Client: The target is a DUF3892 domain-containing protein from Chloroflexota: MGTKKLDGLVEAVRYGPDGDIVAVRMYERRGPTYSDSKIISREELVKRLKKGQTIVAGERKMYLASTFQVRFPIRLAGEKGREKLVTTQETPPPHDQLDGVPVF

My starting nanobody, numbered sequentially, is: QVQLQESGGGLVQPGGSLRLSCAASGSISSPDYIGWYRQAPGKQREPVAISLSEDLIVYAEPVKGRFTISRDNAQNKVYLQMNSLKPEDTAVYYCWLDRRRIYLGSWGQGTQVTVSS

Co-folded model of the target and the binder:
Amino acid sequence: MGTKKLDGLVEAVRYGPDGDIVAVRMYERRGPTYSDSKIISREELVKRLKKGQTIVAGERKMYLASTFQVRFPIRLAGEKGREKLVTTQETPPPHDQLDGVPVF
Amino acid sequence: QVQLQESGGGLVQPGGSLRLSCAASGSISSPDYIGWYRQAPGKQREPVAISLSEDLIVYAEPVKGRFTISRDNAQNKVYLQMNSLKPEDTAVYYCWLDRRRIYLGSWGQGTQVTVSS
Repeated sequence: MGTKKLDGLVEAVRYGPDGDIVAVRMYERRGPTYSDSKIISREELVKRLKKGQTIVAGERKMYLASTFQVRFPIRLAGEKGREKLVTTQETPPPHDQLDGVPVF
Repeated sequence: QVQLQESGGGLVQPGGSLRLSCAASGSISSPDYIGWYRQAPGKQREPVAISLSEDLIVYAEPVKGRFTISRDNAQNKVYLQMNSLKPEDTAVYYCWLDRRRIYLGSWGQGTQVTVSS
């Protein structure tokens, strides 16, 4: 019955020297609207995902009435406490890996 | 580990329809992500239709209005109804399931769809 909206859309990712994500650039839901893009740490992103937020990778297309084009859900994979940030990988990789997400 | 098996692909003329099925060996539940992706030769796998929850379904722009994702929880199946097919829809179509509560994702093996006159 209710219409659930995306909680966030990640447009780009930055990896650190160890191979894991240090930050993402994403839009956040603010009630009925979305913020401008902002930088979110890995730690905050993981916290939001564990709270059950629906966060996806994709693009915001301004010329399509600010429509989101969703490519992949962003999810956690692996054992609790050692989860990796992934898109659609079956097996958790040794480091975070958001395939298809541009690097910034 | 959940096994996914797609079926329903084949050769169809432009303007035709196909219904793809994806059978899961385990239960499908409400918070799971379920999706259909496709991959044409020489291209990266791309989203087609993604059910992010029972209430939140997103479609890729080229298929909007033509394709419909649905599920049958009683039979642990997911469907993709594909209408008004175009040659550009030619690809291997993959089913995807992510069990969010246990951090476990799985791909099916794929089914070929060819749209050709």

Consultant: All structures and outcomes here are computed, with each edit's effect inferred from a predicted interface rather than measured.

Client: The binder's Arg100, in CDR3, hydrogen-bonds to the backbone of target Gln53. Does R100Q lose or gain affinity?

Consultant: It loses a lot of predicted affinity, and no reliable binding arrangement emerges. Glutamine may lack the reach or charge that suits this spot.

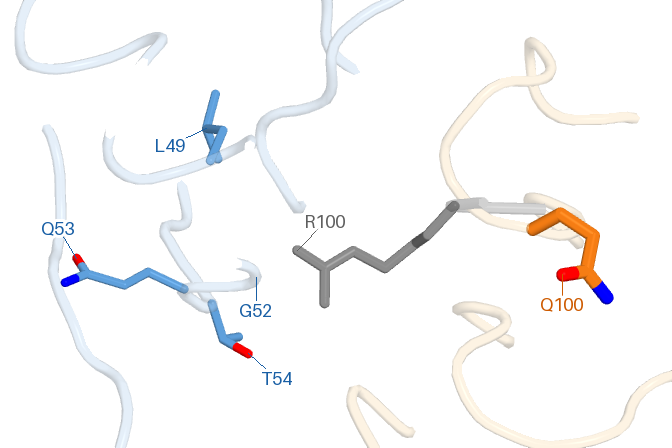
R100Q near target Gly52, Gln53 and Thr54, with the old side chain gray, the new orange and target residues blue. In every panel, a dashed line is a polar contact in that particular model; a bond that most other predictions lack is treated as absent in the text.

Client: I'm planning Y103R, where CDR3's tyrosine rests against target Leu76, Ala77 and Glu83. What happens to binding?

Consultant: Predicted binding stays put, so Tyr103 remains. Arginine keeps the Leu76 contact and forms a salt bridge with Glu83, perhaps offsetting the lost Ala77 contact.

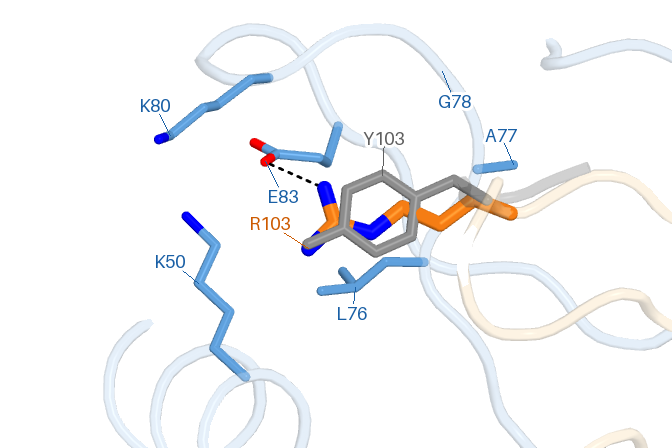
Y103R beside target Leu76, Ala77 and Glu83.

Client: Leu56 in CDR2 lies against target Lys4, Lys5 and Leu6. Is L56V an upgrade?

Consultant: No, a large predicted downgrade, with the binder's placement uncertain. Shorter valine probably cannot cover that stretch as leucine does.

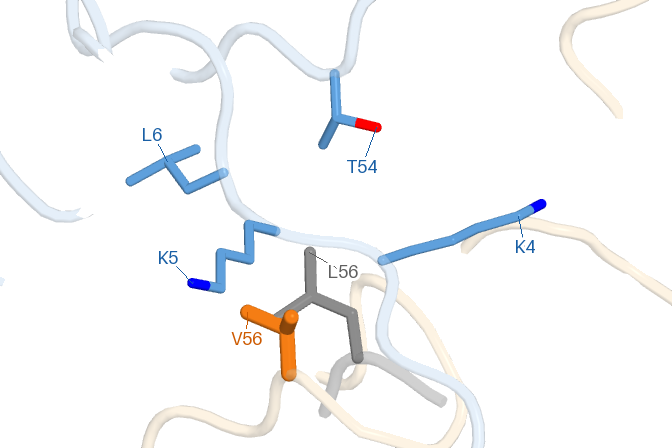
L56V beside target Lys4, Lys5 and Leu6.

Client: Ser53 in CDR2 only grazes target Lys4. Would S53T be a step backward?

Consultant: Yes, modelled binding worsens sharply, leaving no dependable complex. So faint a contact doesn't explain that.

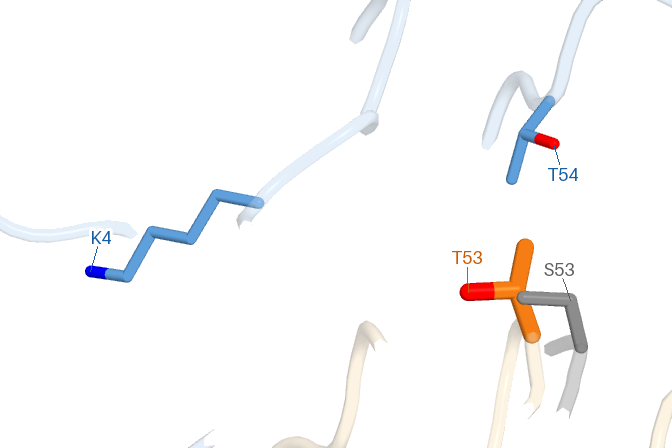
S53T near target Lys4 and Thr54.

Client: Does D55F+V58M+D98H+R100Y lose or gain affinity? In CDR2, Asp55 brushes target Gly2 and Lys4, and Val58 meets target Val70. In CDR3, Asp98 salt-bridges target Arg75, and Arg100 bonds to target Gln53.

Consultant: It loses heavily in the prediction, with no convincing fit. Several contacts are disturbed together, so no single edit can be blamed.

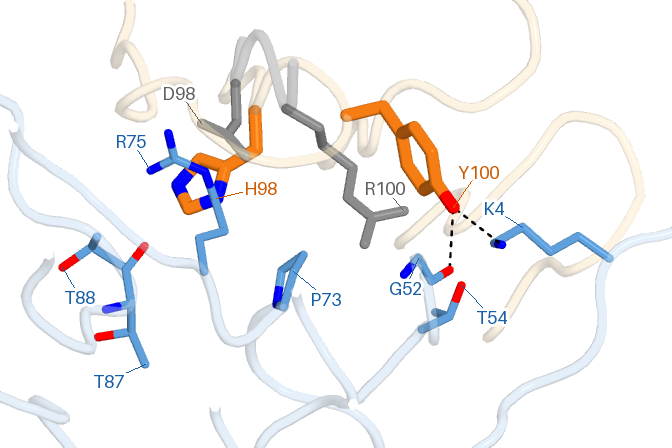
R100Y and D98H near target Gly52, Thr54 and Arg75.

Client: I'm planning G105R, at a CDR3 glycine that skims target Arg75 and Glu90. What happens?

Consultant: Expected binding decreases greatly, and the binder finds no clear position. A bulky positive side chain may be repelled by Arg75.

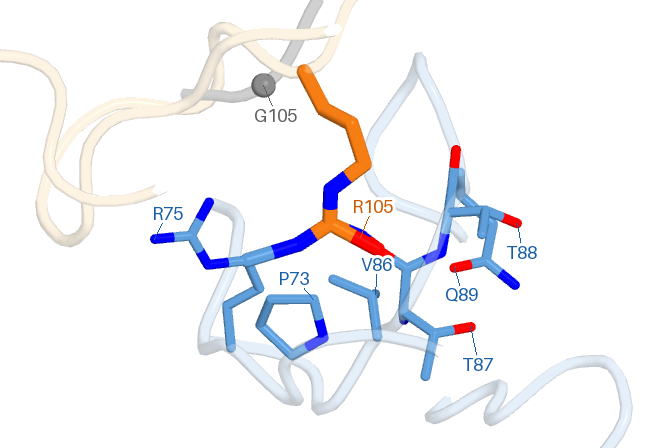
G105R near target Arg75 and Thr88.

Client: Is D98Y an upgrade? Asp98 leans on target Arg75 and forms that salt bridge.

Consultant: Yes, a predicted upgrade, making it the best design so far. Tyrosine lies against Arg75 and hydrogen-bonds to the backbone of target Leu76. Aromatic rings pair well with arginine, and these contacts apparently outweigh losing both the salt bridge and the packing of binder Trp96 and Trp107 against target Thr88.

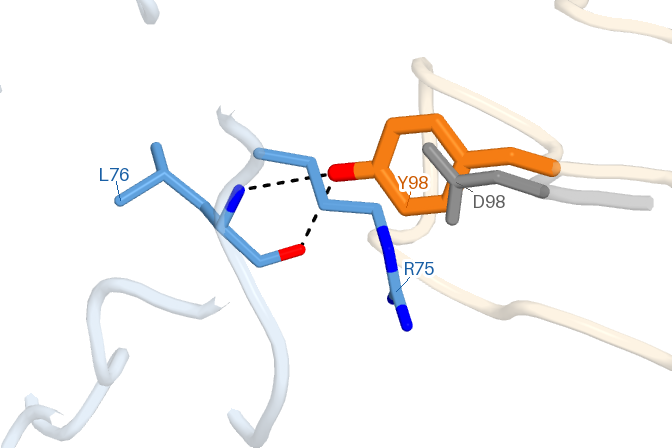
D98Y beside target Arg75 and Leu76.

Client: Leu52 in CDR2 sits against target Thr54 and Pro73. Would L52K be a step backward?

Consultant: Yes, predicted binding worsens greatly, without a trustworthy arrangement. This largely nonpolar patch probably accommodates a charge poorly.

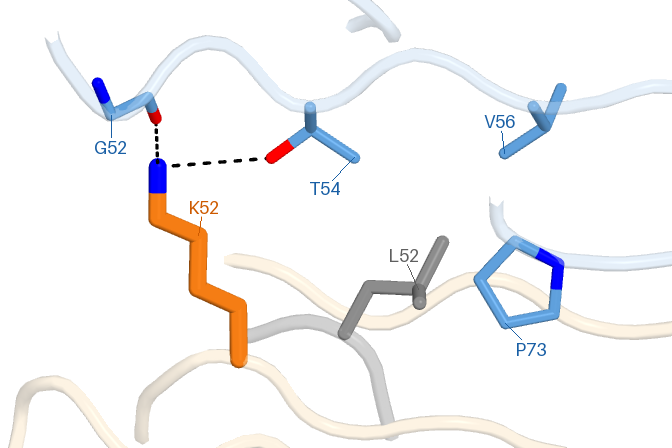
L52K near target Thr54, Val56 and Pro73.

Client: Pro31 in CDR1 has no lasting target contact. Does P31R lose or gain affinity?

Consultant: It gains predicted affinity and is carried forward. Arg31 makes no lasting contact either, but binder Trp96 and Trp107 regain target Thr88, and Trp96 hydrogen-bonds to its backbone. The effect seems indirect, perhaps through loop shape.

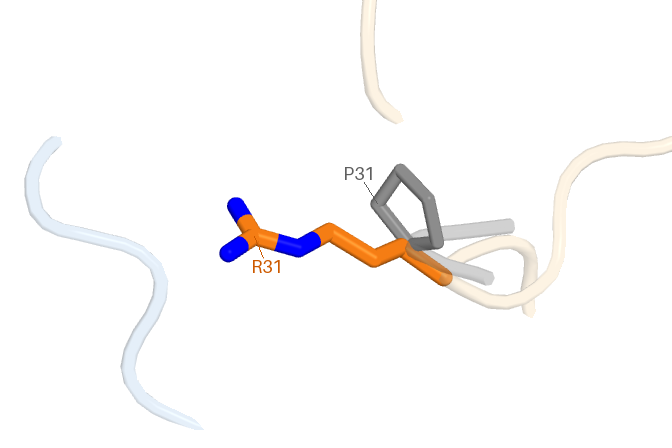
P31R, with no target residue close enough to draw.

Client: I'm planning Y98D on that background, replacing the tyrosine that engages target Arg75 and Leu76. What happens?

Consultant: Computed binding decreases steeply, so Tyr98 stays. The Arg75 salt bridge returns, but the backbone bonds from Tyr98 to Leu76 and from binder Trp96 to target Thr88 disappear. Charge pairing seems a poor substitute here.

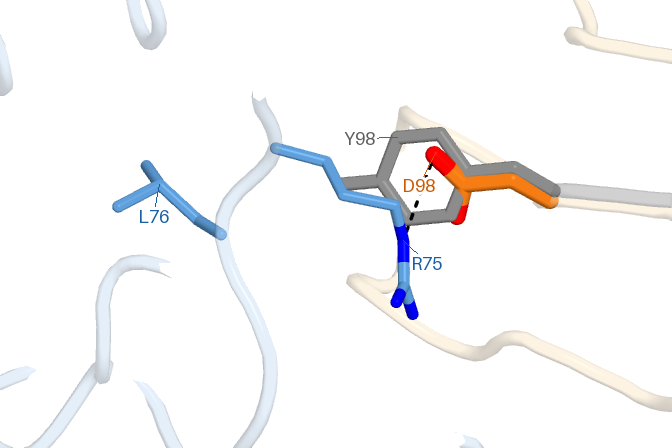
Y98D beside target Arg75 and Leu76.

Client: Is Y33F+D55W+R100G+S106H an upgrade? Tyr33 in CDR1 meets target Pro73, Asp55 hydrogen-bonds to target Thr3, Arg100 bonds to the backbone of target Gly52 and Gln53, and Ser106 in CDR3 grazes target Glu90.

Consultant: No, a severe predicted downgrade, with no settled complex. Removing hydrogen-bonding side chains may contribute, but the edits can't be separated.

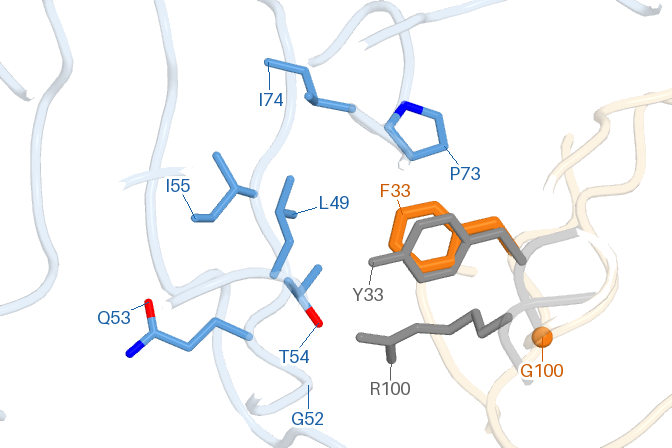
Y33F and R100G near target Gly52, Gln53 and Pro73.

Client: Would Y33V alone, changing the ring against target Pro73, be a step backward?

Consultant: No, a predicted step forward, and now the best design so far. Valine still touches Pro73, so a small hydrophobic group apparently suffices. Binder Arg100 loses its backbone bonds to target Gly52 and Gln53, so the contacts don't explain the gain.

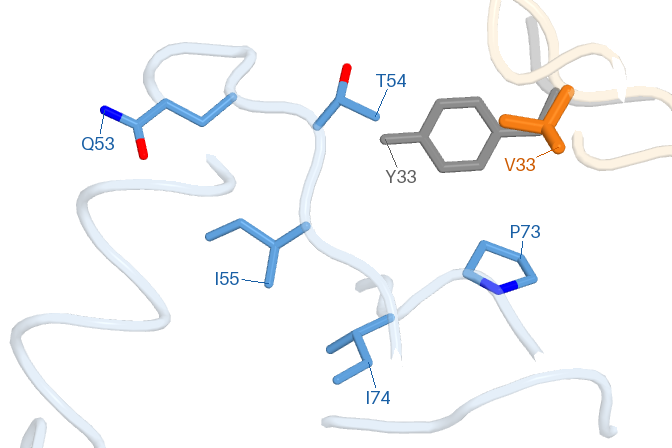
Y33V near target Thr54 and Pro73.

Client: Does L52M+L56A+Y103F+S106I lose or gain affinity? Leu52 touches target Thr54 and Val56; Leu56 covers target Lys4 through Leu6 and Thr54; Tyr103 meets target Leu76, Ala77, Lys80 and Glu83; Ser106 brushes target Glu90.

Consultant: It loses much predicted affinity. Met52 adds target Pro73, Phe103 drops Ala77, Ile106 still only brushes Glu90, and Ala56 loses steady contact. Binder Glu61 gains a salt bridge to target Lys61, while framework Tyr37 loses its backbone bond to target Arg71. Shortening Leu56 is a plausible but unproven cause.

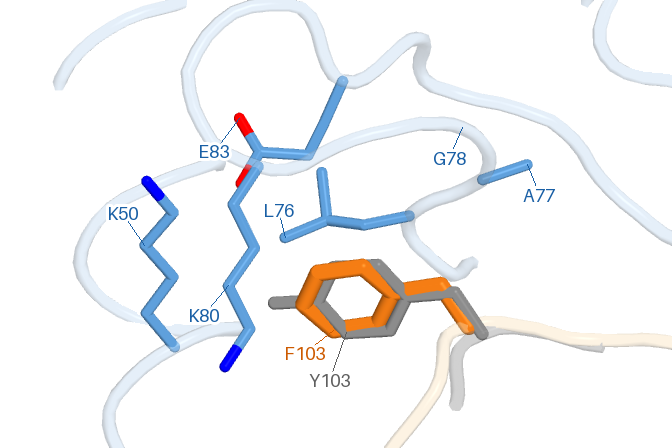
Y103F beside target Leu76, Lys80 and Glu83.

Client: I'm planning L56N+W96V+Y98D+G105H. Leu56 covers that same stretch. CDR3's Trp96 touches target Pro73, Arg75 and Thr88, Tyr98 engages target Arg75 and Leu76, and Gly105 skims target Arg75 and Glu90. What happens?

Consultant: Predicted binding decreases drastically, and placement becomes unreliable. Losing both aromatics around Arg75 may hurt, though only Y98D has been tried alone.

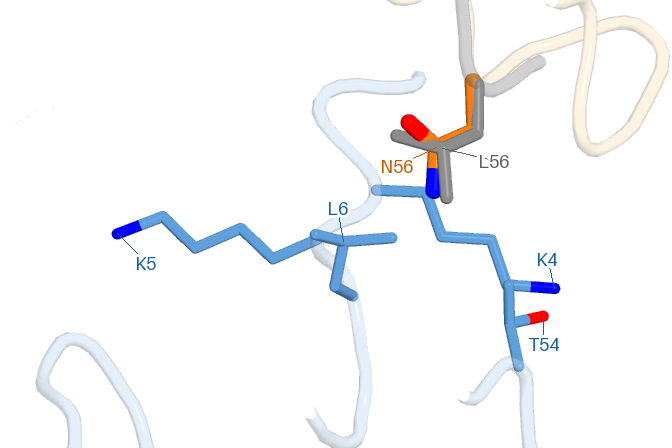
L56N laid onto the earlier design's pose, near target Lys4, Lys5 and Leu6.

Client: Is L56F+Y98I+G105Y+S106F an upgrade? Leu56, Tyr98 and Gly105 have those same contacts, and Ser106 grazes target Glu90.

Consultant: No, a major modelled downgrade, with no credible fit. Three added rings might crowd the interface, and isoleucine's side chain cannot hydrogen-bond, but neither cause is isolated.

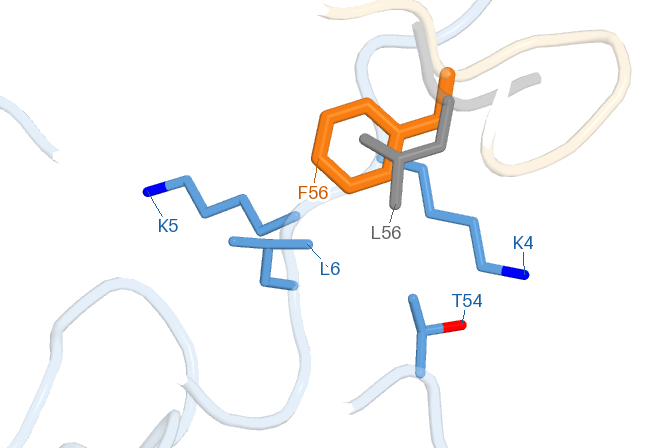
L56F near target Lys4, Lys5 and Leu6.

Client: Tyr103 spans target Leu76, Ala77, Lys80 and Glu83. Would Y103V be a step backward?

Consultant: Yes, expected binding worsens greatly. Valine scarcely reaches Leu76 and Ala77, and binder Tyr98 loses its backbone bond to Leu76. It seems too short in this arrangement.

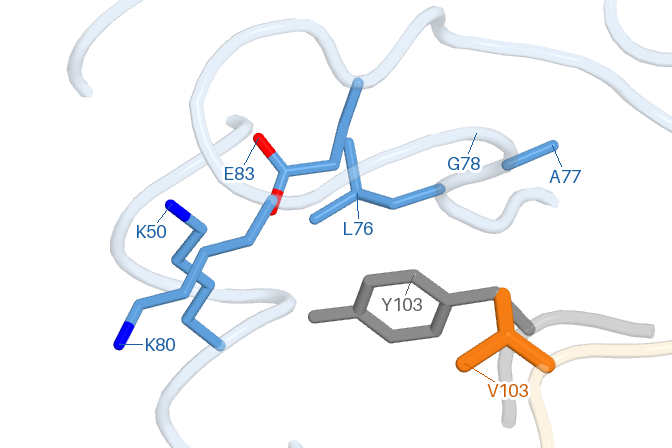
Y103V beside target Leu76, Ala77 and Glu83.

Client: Does V33Y+I34V+Y103V+G105D lose or gain affinity? Val33 touches target Pro73, neighboring Ile34 has no lasting target contact, Tyr103 spans that same patch, and Gly105 skims target Arg75 and Glu90.

Consultant: It gains predicted affinity and is kept. The binder shifts: Tyr33 retains Pro73, Val34 stays out of contact, Val103 now rests on target Leu76 and Ala77, and Asp105 salt-bridges Arg75. In the framework, Tyr37 trades target Arg71 and Phe72 for Thr88, Pro47 leaves Arg71, and Arg45 reaches Glu90. The shift may be why valine now fits at 103, but no edit earns individual credit.

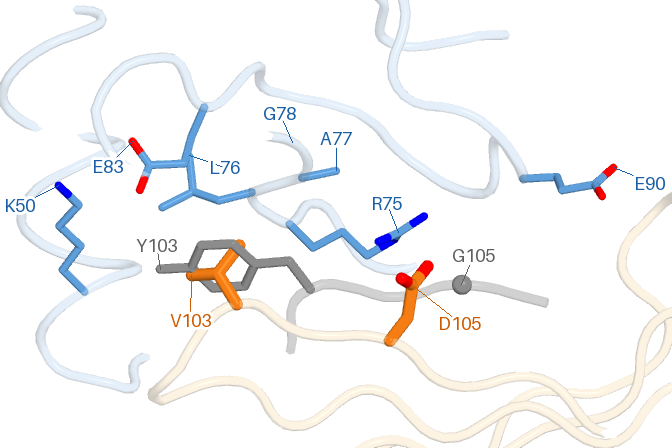
Y103V and G105D near target Arg75, Leu76 and Ala77.

Client: Which design is best overall?

Consultant: That one, carrying P31R+I34V+D98Y+Y103V+G105D, is predicted to bind far better than the start, with a confidently modelled interface: QVQLQESGGGLVQPGGSLRLSCAASGSISSRDYVGWYRQAPGKQREPVAISLSEDLIVYAEPVKGRFTISRDNAQNKVYLQMNSLKPEDTAVYYCWLYRRRIVLDSWGQGTQVTVSS

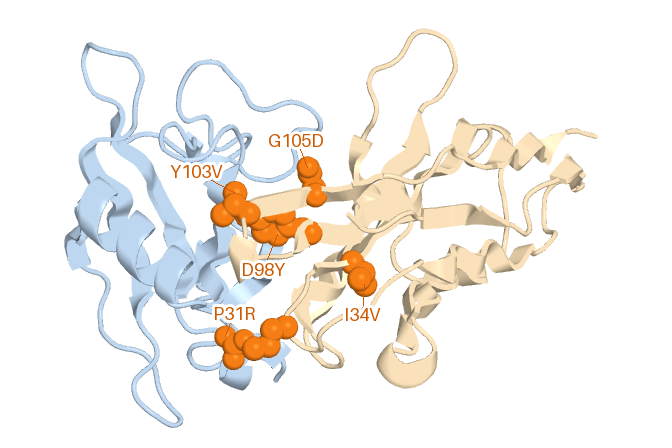
The final complex, with the target pale blue, the binder pale orange and side chains differing from the start as orange spheres.

Client: So what does this target want from a binder?

Consultant: The predictions favor surrounding target Arg75 with aromatics at binder positions 96 and 98 and an aspartate at 105, with Tyr98 also bonding to target Leu76's backbone. They favor hydrophobic cover for target Val70, Phe72 and Pro73, supplied by binder Tyr33, Pro47, Ile50, Leu52 and Val58. Binder Arg100 supplies hydrogen bonds around target Gly52 to Thr54, while framework Tyr37, Arg45 and Trp107 hold target Thr88 and Glu90. Arginine at 31 appears to help indirectly.

They disfavor lysine at binder position 52, threonine at 53, aspartate at 98, glutamine at 100 and arginine at 105. Every candidate replacing Leu56 fares much worse, although it isn't a main contact in the final arrangement. Position 103 depends on context: tyrosine and arginine do similarly well on the starting design, while valine is favored only alongside the other edits in the shifted complex.